# A minibinder against UPF0102 protein A3G24_03390

At the end of a helix in the bacterial UPF0102 protein A3G24_03390 sits an arginine, offering a partner both a positive charge and a long flank to lean against. It marked one edge of the site approached by a 66-residue minibinder.

Target: MNRRGEAAESLAAAFLQARGLTVTERNYRCRFGEIDIVARDGATLVFVEVRRRKSDAFGGPAESITAAKRAKIIRAARHYLSRRRSAPPCRFDAVLIHGEPPRIEWIRNAFGE

Starting binder: MSLEERIFRLLLTILPDEEKARSFAAKGMEIFEAQQKSGGEPLSDREMARFNIFYMRDQARREARQ

The two are predicted to dock like this:
Amino acid sequence: MNRRGEAAESLAAAFLQARGLTVTERNYRCRFGEIDIVARDGATLVFVEVRRRKSDAFGGPAESITAAKRAKIIRAARHYLSRRRSAPPCRFDAVLIHGEPPRIEWIRNAFGE
Amino acid sequence: MSLEERIFRLLLTILPDEEKARSFAAKGMEIFEAQQKSGGEPLSDREMARFNIFYMRDQARREARQ
């Protein structure tokens, strides 16, 4: 039971839904990797990586997702899409949660294929 | 009526536990204030109310599983 990961993911999901997205799936896992949140922004399918940061420094040291982690998310997304009849437009976002009280940073199109 | 009081009353319609509803509303206001101050994307009052509802429902589901 990982309460830190679940707490950050709950905040991210609530934030995205408050912004009008529909969360369709959480914690998607396959043999290629994992996706924290799968959501819809209208017709666009959005794959979301959630990161918890202890520091409250917005815009501080590298918030980037490593190349290896990005590759795993992209492969997992491809697997997710392969199980569907058609592939909608998609994008990859990140939600960073900083400090306490949590400050939420939403980065649209954080990375691509 | 303050945003916190409006959120509290709304949460109370979903969760008939006054102390928990107040706690969630207060937590929501902490997040709202931090968001407005720190250069993150601001939330409107409506978005903040929606955030609190979704967050509380998620937490309630987690508690029910235990």

Every structure here was computed, and every gain, loss or tie was an estimate rather than a measurement.

That arginine was the target's Arg19, met by the binder's loop at Glu41, Pro42 and Leu43. The binder's third helix lay along the target helix from Glu6 to Arg19, while its second followed the target's loop and strand from Glu100 to Ile104. Each variant was built on the best design so far, the incumbent, and compared with it.

## The loop and its flanking helices

The first variant, E41D/D58A, brought a large predicted loss. Binder Glu41 had formed salt bridges with target Arg19 and Arg108, which the shorter aspartate only grazed. Binder Asp58 had hydrogen-bonded to target Ser10 and paired with Arg26, and alanine could do neither. Polar links weakened at both positions, so the blame could not be divided.

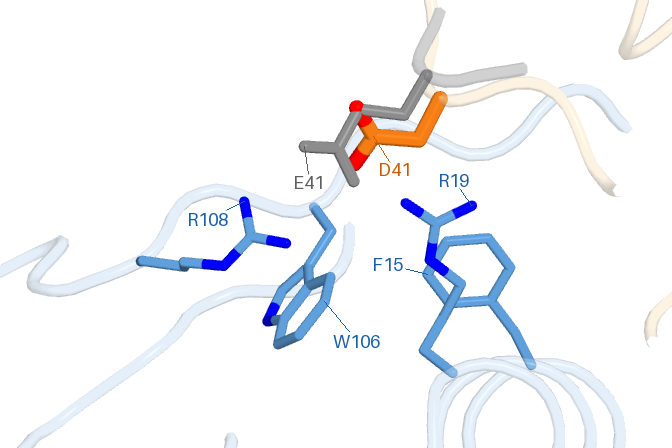
E41D near target Phe15, Arg19, Trp106 and Arg108, with the old side chain gray, the new one orange and target residues blue. The close-ups each come from a single predicted structure, whose polar contacts are dashed; the description keeps to bonds found in a majority of the models.

A34R/Q35N/L43M was predicted to be deleterious. In the binder's second helix, Arg34 reached target Asp56 and the Pro101 backbone, but came close to the like-charged Arg103. Asn35 kept the glutamine's hydrogen bond to the target's Ile104 backbone and added one to Pro102. In the loop, Met43 retained the leucine's contact with target Phe15 but not Arg19, and binder Lys27 lost its salt bridge to target Glu100. The new bonds did not add up to a better design.

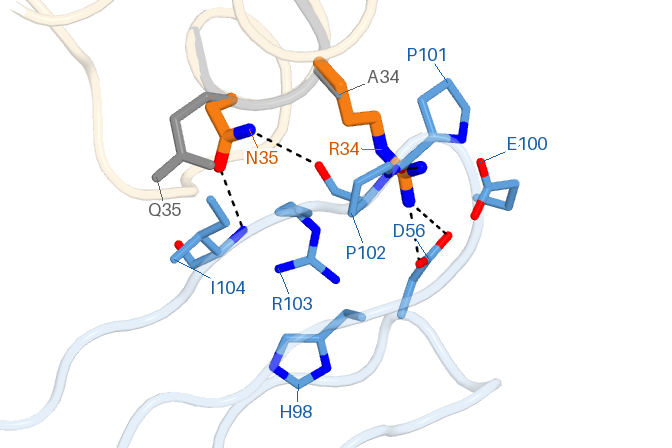
A34R/Q35N beside target Asp56, Pro101, Arg103 and Ile104.

With K27T/E30A/E41D, predicted binding was essentially unchanged, and the incumbent stayed. Binder Thr27 gave up the bridge to target Glu100, while Ala30 settled against Pro101. Binder Asp41 lost the glutamate's salt bridges, but kept its backbone bond to target Arg19 and added a bond to the Trp106 backbone. Aspartate could evidently be accommodated here, which cast suspicion on D58A in the first variant.

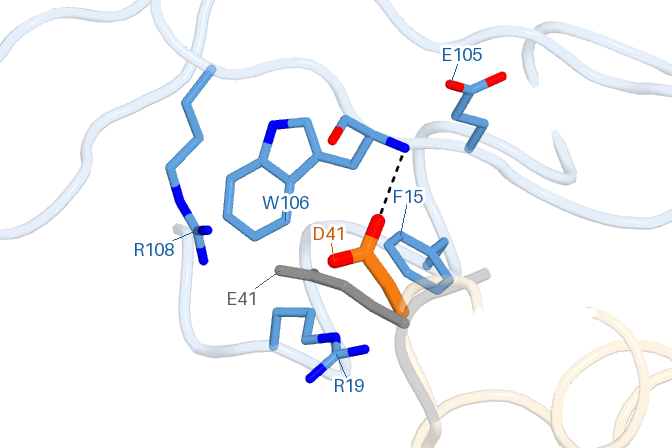
E41D among target Arg19, Trp106 and Arg108.

L43D/F51M/D58E was far inferior by the score, and the binder could not be placed reliably. Its Leu43 had covered target Phe15 and Arg19, and its Phe51 had nestled among target Leu11, Ala14, Phe15 and Ile104. A charge and a flexible methionine plausibly spoiled this hydrophobic patch, though lengthening the acid that faced target Ser10 and Arg26 may also have mattered.

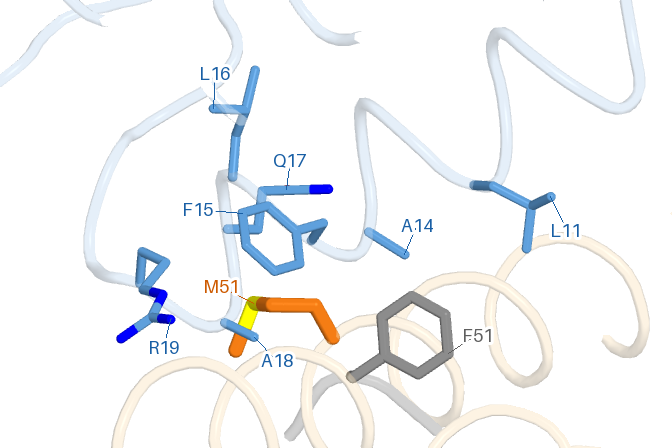
F51M laid onto the earlier design's pose, near target Leu11, Ala14 and Phe15.

Predicted affinity was lower for I31V/G39V/Q59H. Binder Val31 still touched target Pro102, as isoleucine had, and positions 39 and 59 went from marginal contact to nothing lasting. Elsewhere, binder Glu41 lost its backbone bond to target Arg19, and binder Arg62 its bridge to target Glu6. Valine may have restricted a loop where glycine allowed freedom, but that was not tested alone.

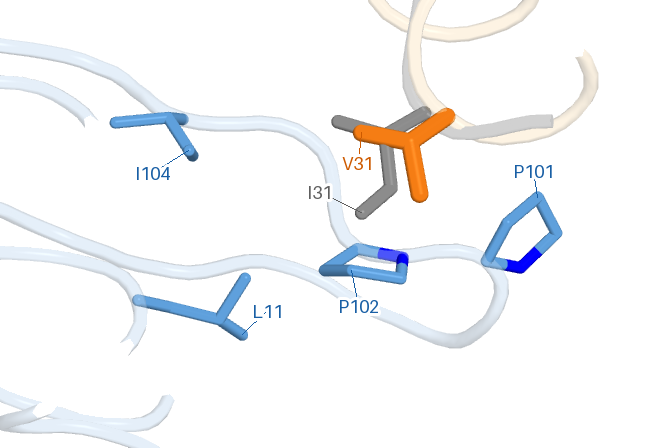
I31V beside target Leu11, Pro102 and Ile104.

## Along the target helix and toward the proline loop

F54N/M56L/Q59L also reduced predicted binding. Binder Phe54 had lain across target Ala14 and Gln17, whereas the small, polar asparagine reached only Ala14. Neither new leucine engaged the target. Binder Arg50 also lost its bond to the target's Gln17 backbone, and binder Tyr55 left target Ala14, suggesting a looser fit between the helices.

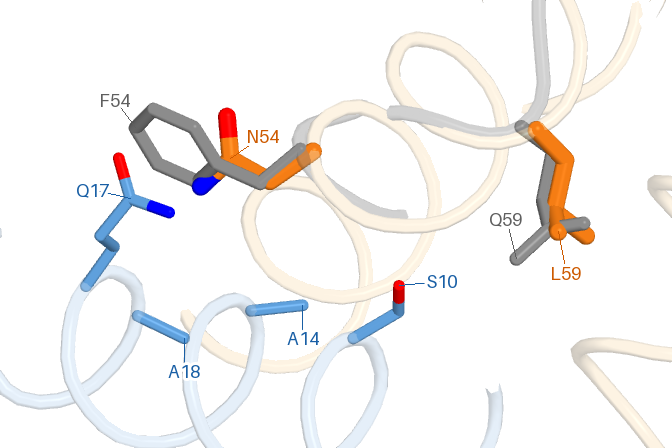
F54N/Q59L facing target Ser10, Ala14 and Gln17.

For K27R/P42D/Q59L, the result was a predicted loss. Binder Arg27 preserved the bridge to target Glu100, Asp42 preserved the proline's backbone bond to target Arg19, and Leu59 gave up only a faint touch on target Ser10. Those contacts explained little. Possible costs lay elsewhere: binder Glu41 lost its backbone bond to target Arg19, and binder Arg62 approached the like-charged target Arg26.

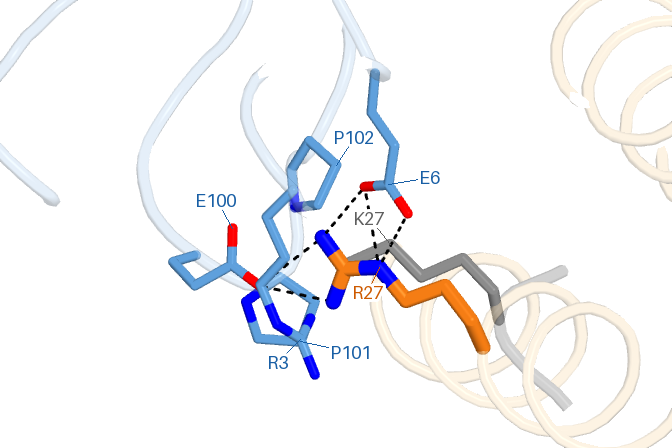
K27R near target Glu100, Pro101 and Pro102.

E30Y/F54N was predicted to be strongly deleterious. Binder Tyr30 rested on target Pro101, which glutamate had only brushed, and Asn54 this time reached both target Ala14 and Gln17. Yet binder Lys27 lost target Glu100, and binder Tyr55 again left target Ala14. Asparagine may have been a poor substitute for a broad aromatic face, although the tyrosine could have contributed to the loss.

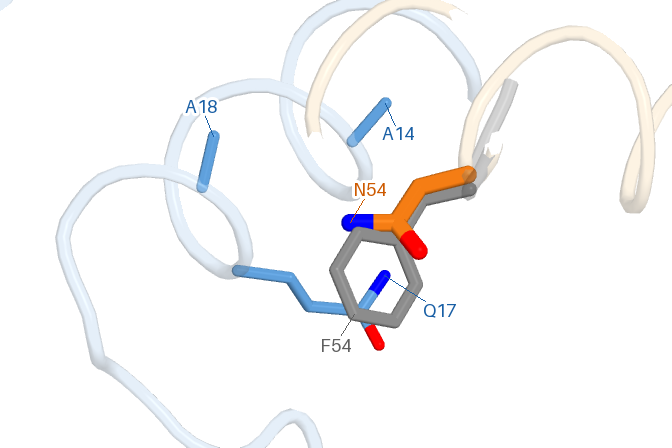
F54N opposite target Ala14, Gln17 and Ala18.

Predicted affinity fell sharply with Q35W/S38Y/E41Q. Binder Trp35 touched target Ile104 without the glutamine's hydrogen bond, and Tyr38 met target Pro101 where serine had met Arg103. The uncharged Gln41 traded target Arg19 and Arg108 for bonds to the Ile104 and Trp106 backbones. Binder Ile31 and Lys27 also lost their partners, so the bulky rings may have displaced the second helix.

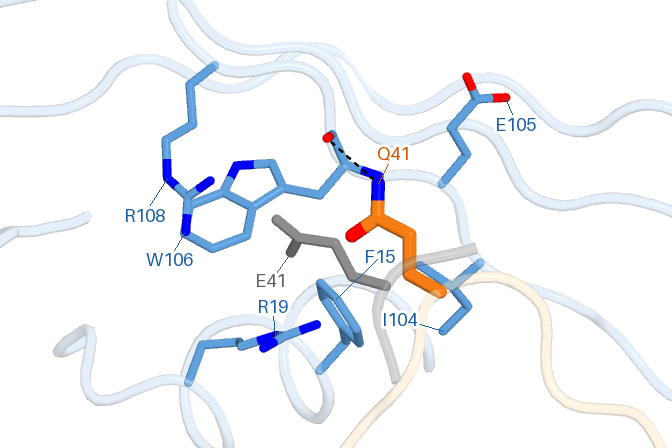
E41Q among target Arg19, Ile104, Trp106 and Arg108.

## The hydrophobic patch and its polar rim

L43D/D58R/Q66F gave a large predicted loss and no dependable binding geometry. The binder's terminal Gln66 had held no lasting contact, making the other mutations likelier causes. Its Asp43 put a charge where leucine had covered target Phe15, and its Arg58 put a positive charge where aspartate had paired with target Arg26.

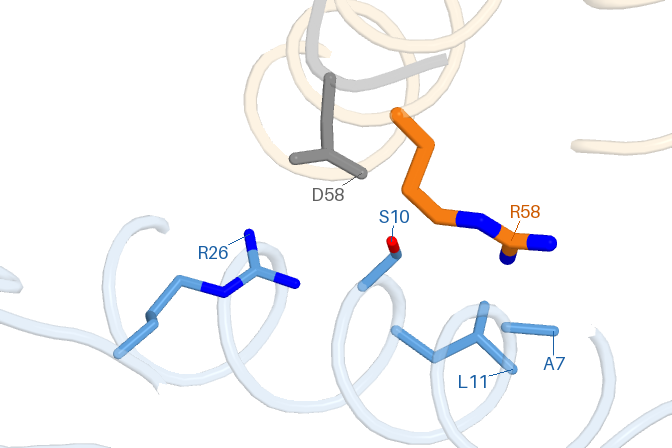
D58R laid onto the earlier design's pose, near target Ser10 and Arg26.

Q35M/S38Q/D58K was likewise far inferior by the score, with its placement uncertain. On the binder, methionine could not supply the side-chain bond from position 35 to the target's Ile104 backbone, glutamine enlarged the serine beside target Arg103, and lysine reversed the charge facing target Arg26. Every replacement of binder Asp58 had now accompanied a large loss, though never in isolation.

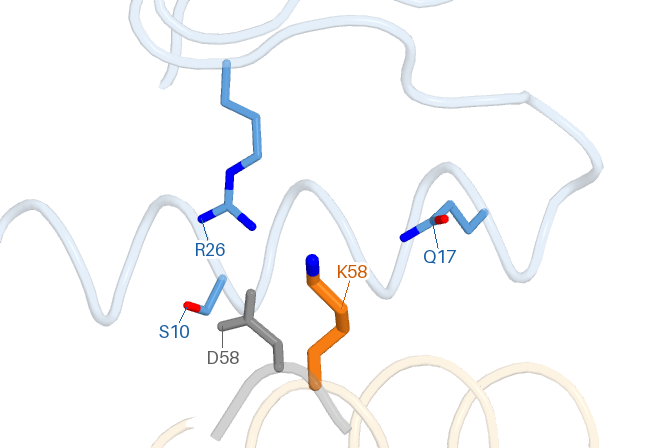
D58K laid onto the earlier design's pose, near target Ser10 and Arg26.

Predicted binding was greatly reduced by I31A/Q35N/R50A, and again no trustworthy complex emerged. Binder Ile31 had leaned on target Pro102, and binder Arg50 had bonded to the backbone of target Gln17 and Ala18, where a helix end suits a positive donor. Alanines removed that bulk and those donors. Binder Asn35 had bonded to target Ile104 in an earlier variant, so the truncations seemed more suspect.

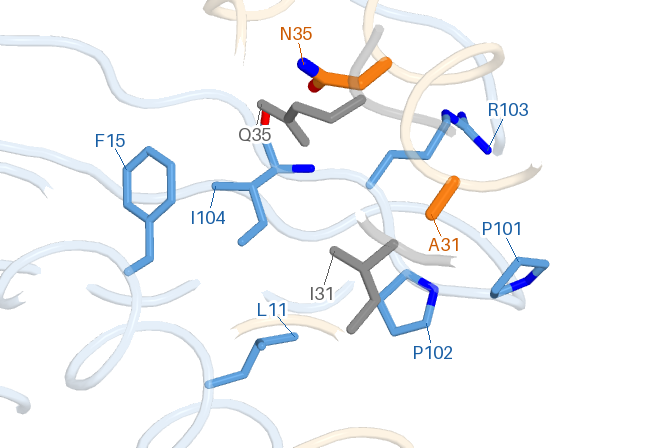
Q35N/I31A near target Pro102, Arg103 and Ile104.

P42R/F51V produced a steep drop in predicted affinity. Binder Arg42 kept the backbone bond to target Arg19, but Val51 reached only target Ala14 and Phe15, abandoning Leu11 and Ile104. The binder's Glu41, Arg50 and Tyr55 also changed or lost contacts. An underfilled hydrophobic patch was a plausible cause, as was losing the loop's rigid proline.

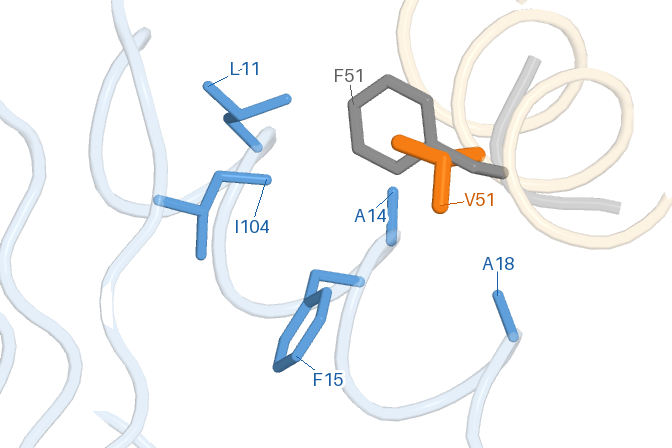
F51V among target Leu11, Ala14, Phe15 and Ile104.

## The loop against the target strand

G40I/E41D/L43M was predicted to be beneficial and became the incumbent. Binder Gly40 had made no lasting contact, whereas isoleucine reached target Phe58 and Glu105. Binder Asp41 gave up the salt bridges, kept its backbone bond to target Arg19, touched Phe15 and bonded to the Trp106 backbone. Binder Met43 stayed on target Phe15 but left Arg19, and the binder's Lys27 bridge disappeared. The loop seemed to gain from spreading onto the strand, although no single mutation could claim the credit.

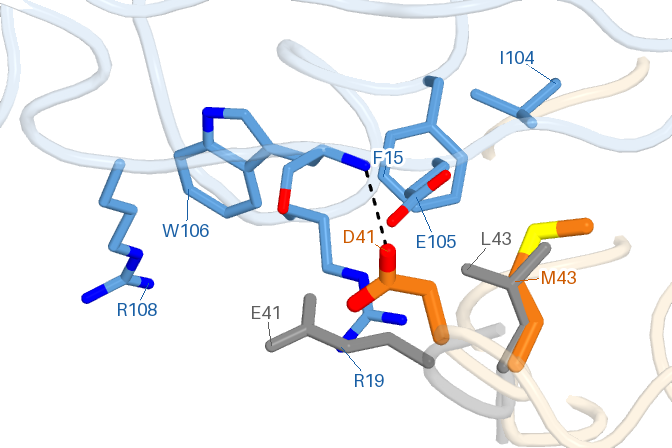
E41D/L43M near target Phe15, Arg19 and Trp106.

Against this new incumbent, D41E/F54V had lower predicted affinity. The restored binder Glu41 regained salt bridges to target Arg19 and Arg108 but lost the bond to the Trp106 backbone. Binder Val54 touched only target Ala14, where phenylalanine had also covered Gln17 and Ala18, and binder Asp58 lost its bridge to target Arg26. The recovered charge pairs evidently did not offset the other changes.

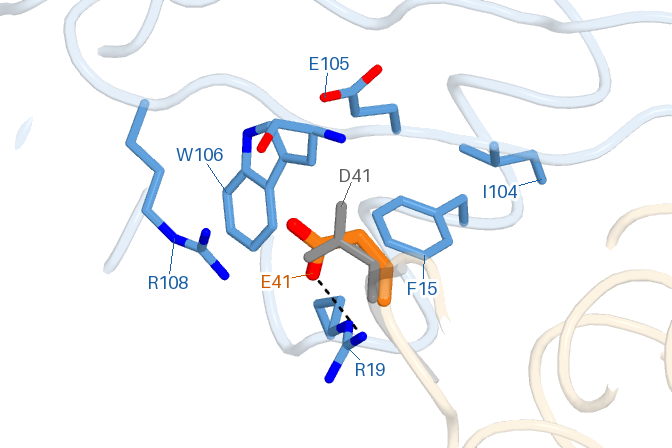
D41E among target Arg19, Trp106 and Arg108.

D41E/F54M/Q59A was also inferior by the score. This time binder Glu41 both paired with target Arg19 and bonded to the Trp106 backbone, and Met54 reached the same residues as phenylalanine. Ala59 lost only a faint touch on target Ser10. These contacts hardly explained the result, though binder Glu47 lost its bridge to target Arg19, and binder Glu30 and Asp58 fitted less closely.

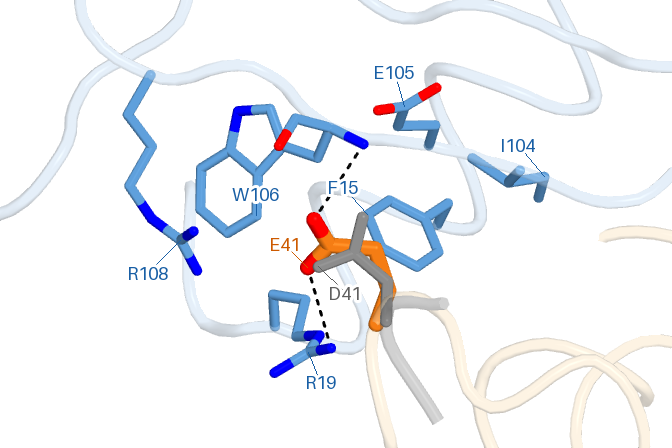
D41E beside target Phe15, Arg19, Glu105 and Trp106.

## The second helix beside the target's prolines

A34Q/D45E was predicted to be about neutral and was not kept. Binder Gln34 retained the alanine's contact with target Arg103 but left Pro101, as did binder Glu30, while binder Asp41 gained contact with target Trp106. Position 45, in the binder's third helix, stayed clear of the target with either acid.

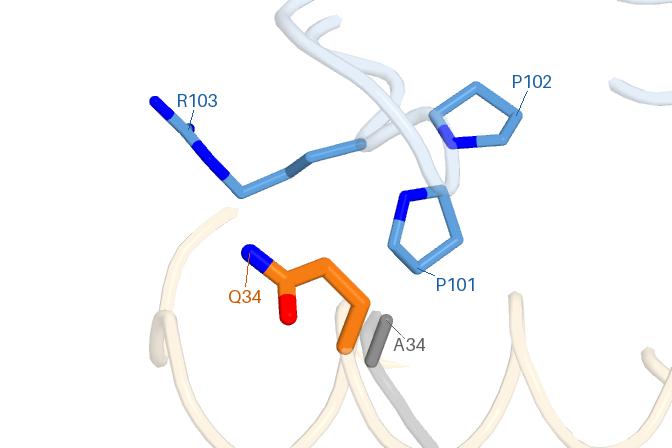
A34Q beside target Pro101, Pro102 and Arg103.

With A34R/Q35N, predicted binding was improved, and both mutations were kept. Binder Arg34 preserved the alanine's contacts and added a salt bridge to target Asp56 and a bond to the Pro101 backbone, despite the nearby positive Arg103. Binder Asn35 held target Ile104 as glutamine had. Binder Ile31 now reached Ile104 too, and binder Asp41 paired with target Arg19 and touched Trp106. The same pair had accompanied a predicted loss when joined to L43M on the starting design, so its value apparently depended on having Ile40 and Asp41 in the loop.

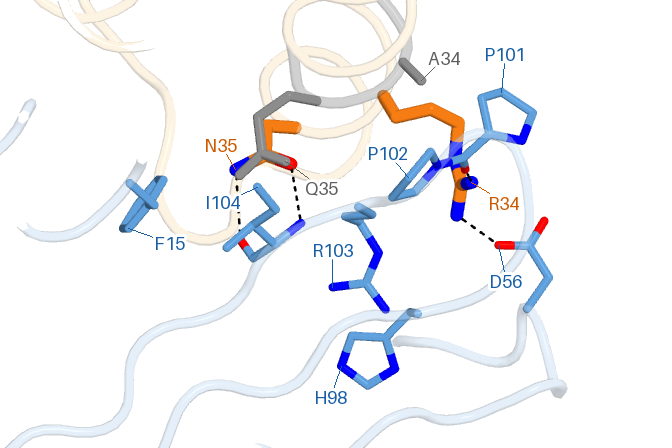
A34R/Q35N near target Asp56, Pro101, Arg103 and Ile104.

## What the target asked of a binder

The best design overall carried A34R/Q35N/G40I/E41D/L43M. It had a confidently modelled interface and was far superior to the start by the score.

Final binder: MSLEERIFRLLLTILPDEEKARSFAAKGMEIFERNQKSGIDPMSDREMARFNIFYMRDQARREARQ

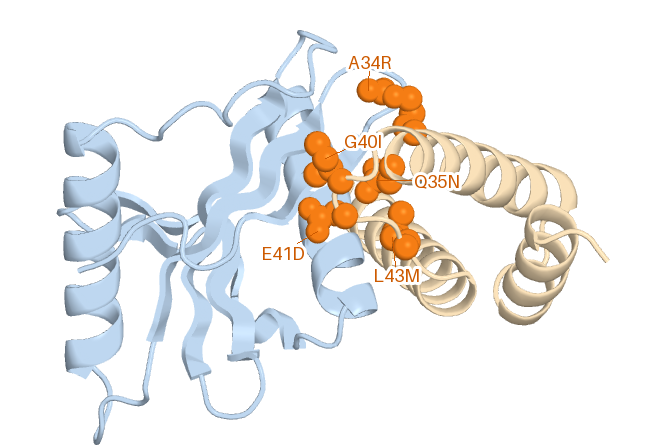
The whole final complex, with the target pale blue, the binder pale orange and side chains that differ from the start as orange spheres.

Since mutations always came in groups, the preferences at single positions remained inferences. The predictions favored an aromatic center: binder Phe51 among target Leu11, Ala14, Phe15 and Ile104, with binder Phe54 and Tyr55 along the target helix. Around it they favored matched polar groups: binder Asp58 for target Ser10 and Arg26, Arg50 for the helix-end backbone, Glu47 for Arg19, and Arg62 for Glu6.

In the binder's loop, they favored hydrophobic residues at 40 and 43, a retained Pro42, and a short acid at 41 linking target Arg19 and Trp106. With that loop in place, they favored binder Arg34 reaching target Asp56, an amide at 35 for the target's Ile104 backbone, and Ile31 against target Pro102. The binder's Lys27 salt bridge appeared dispensable.

The predictions argued against shrinking the central aromatics, replacing Asp58, putting a charge at 43, trimming Ile31 and Arg50 together, or crowding positions 35 and 38 with large rings.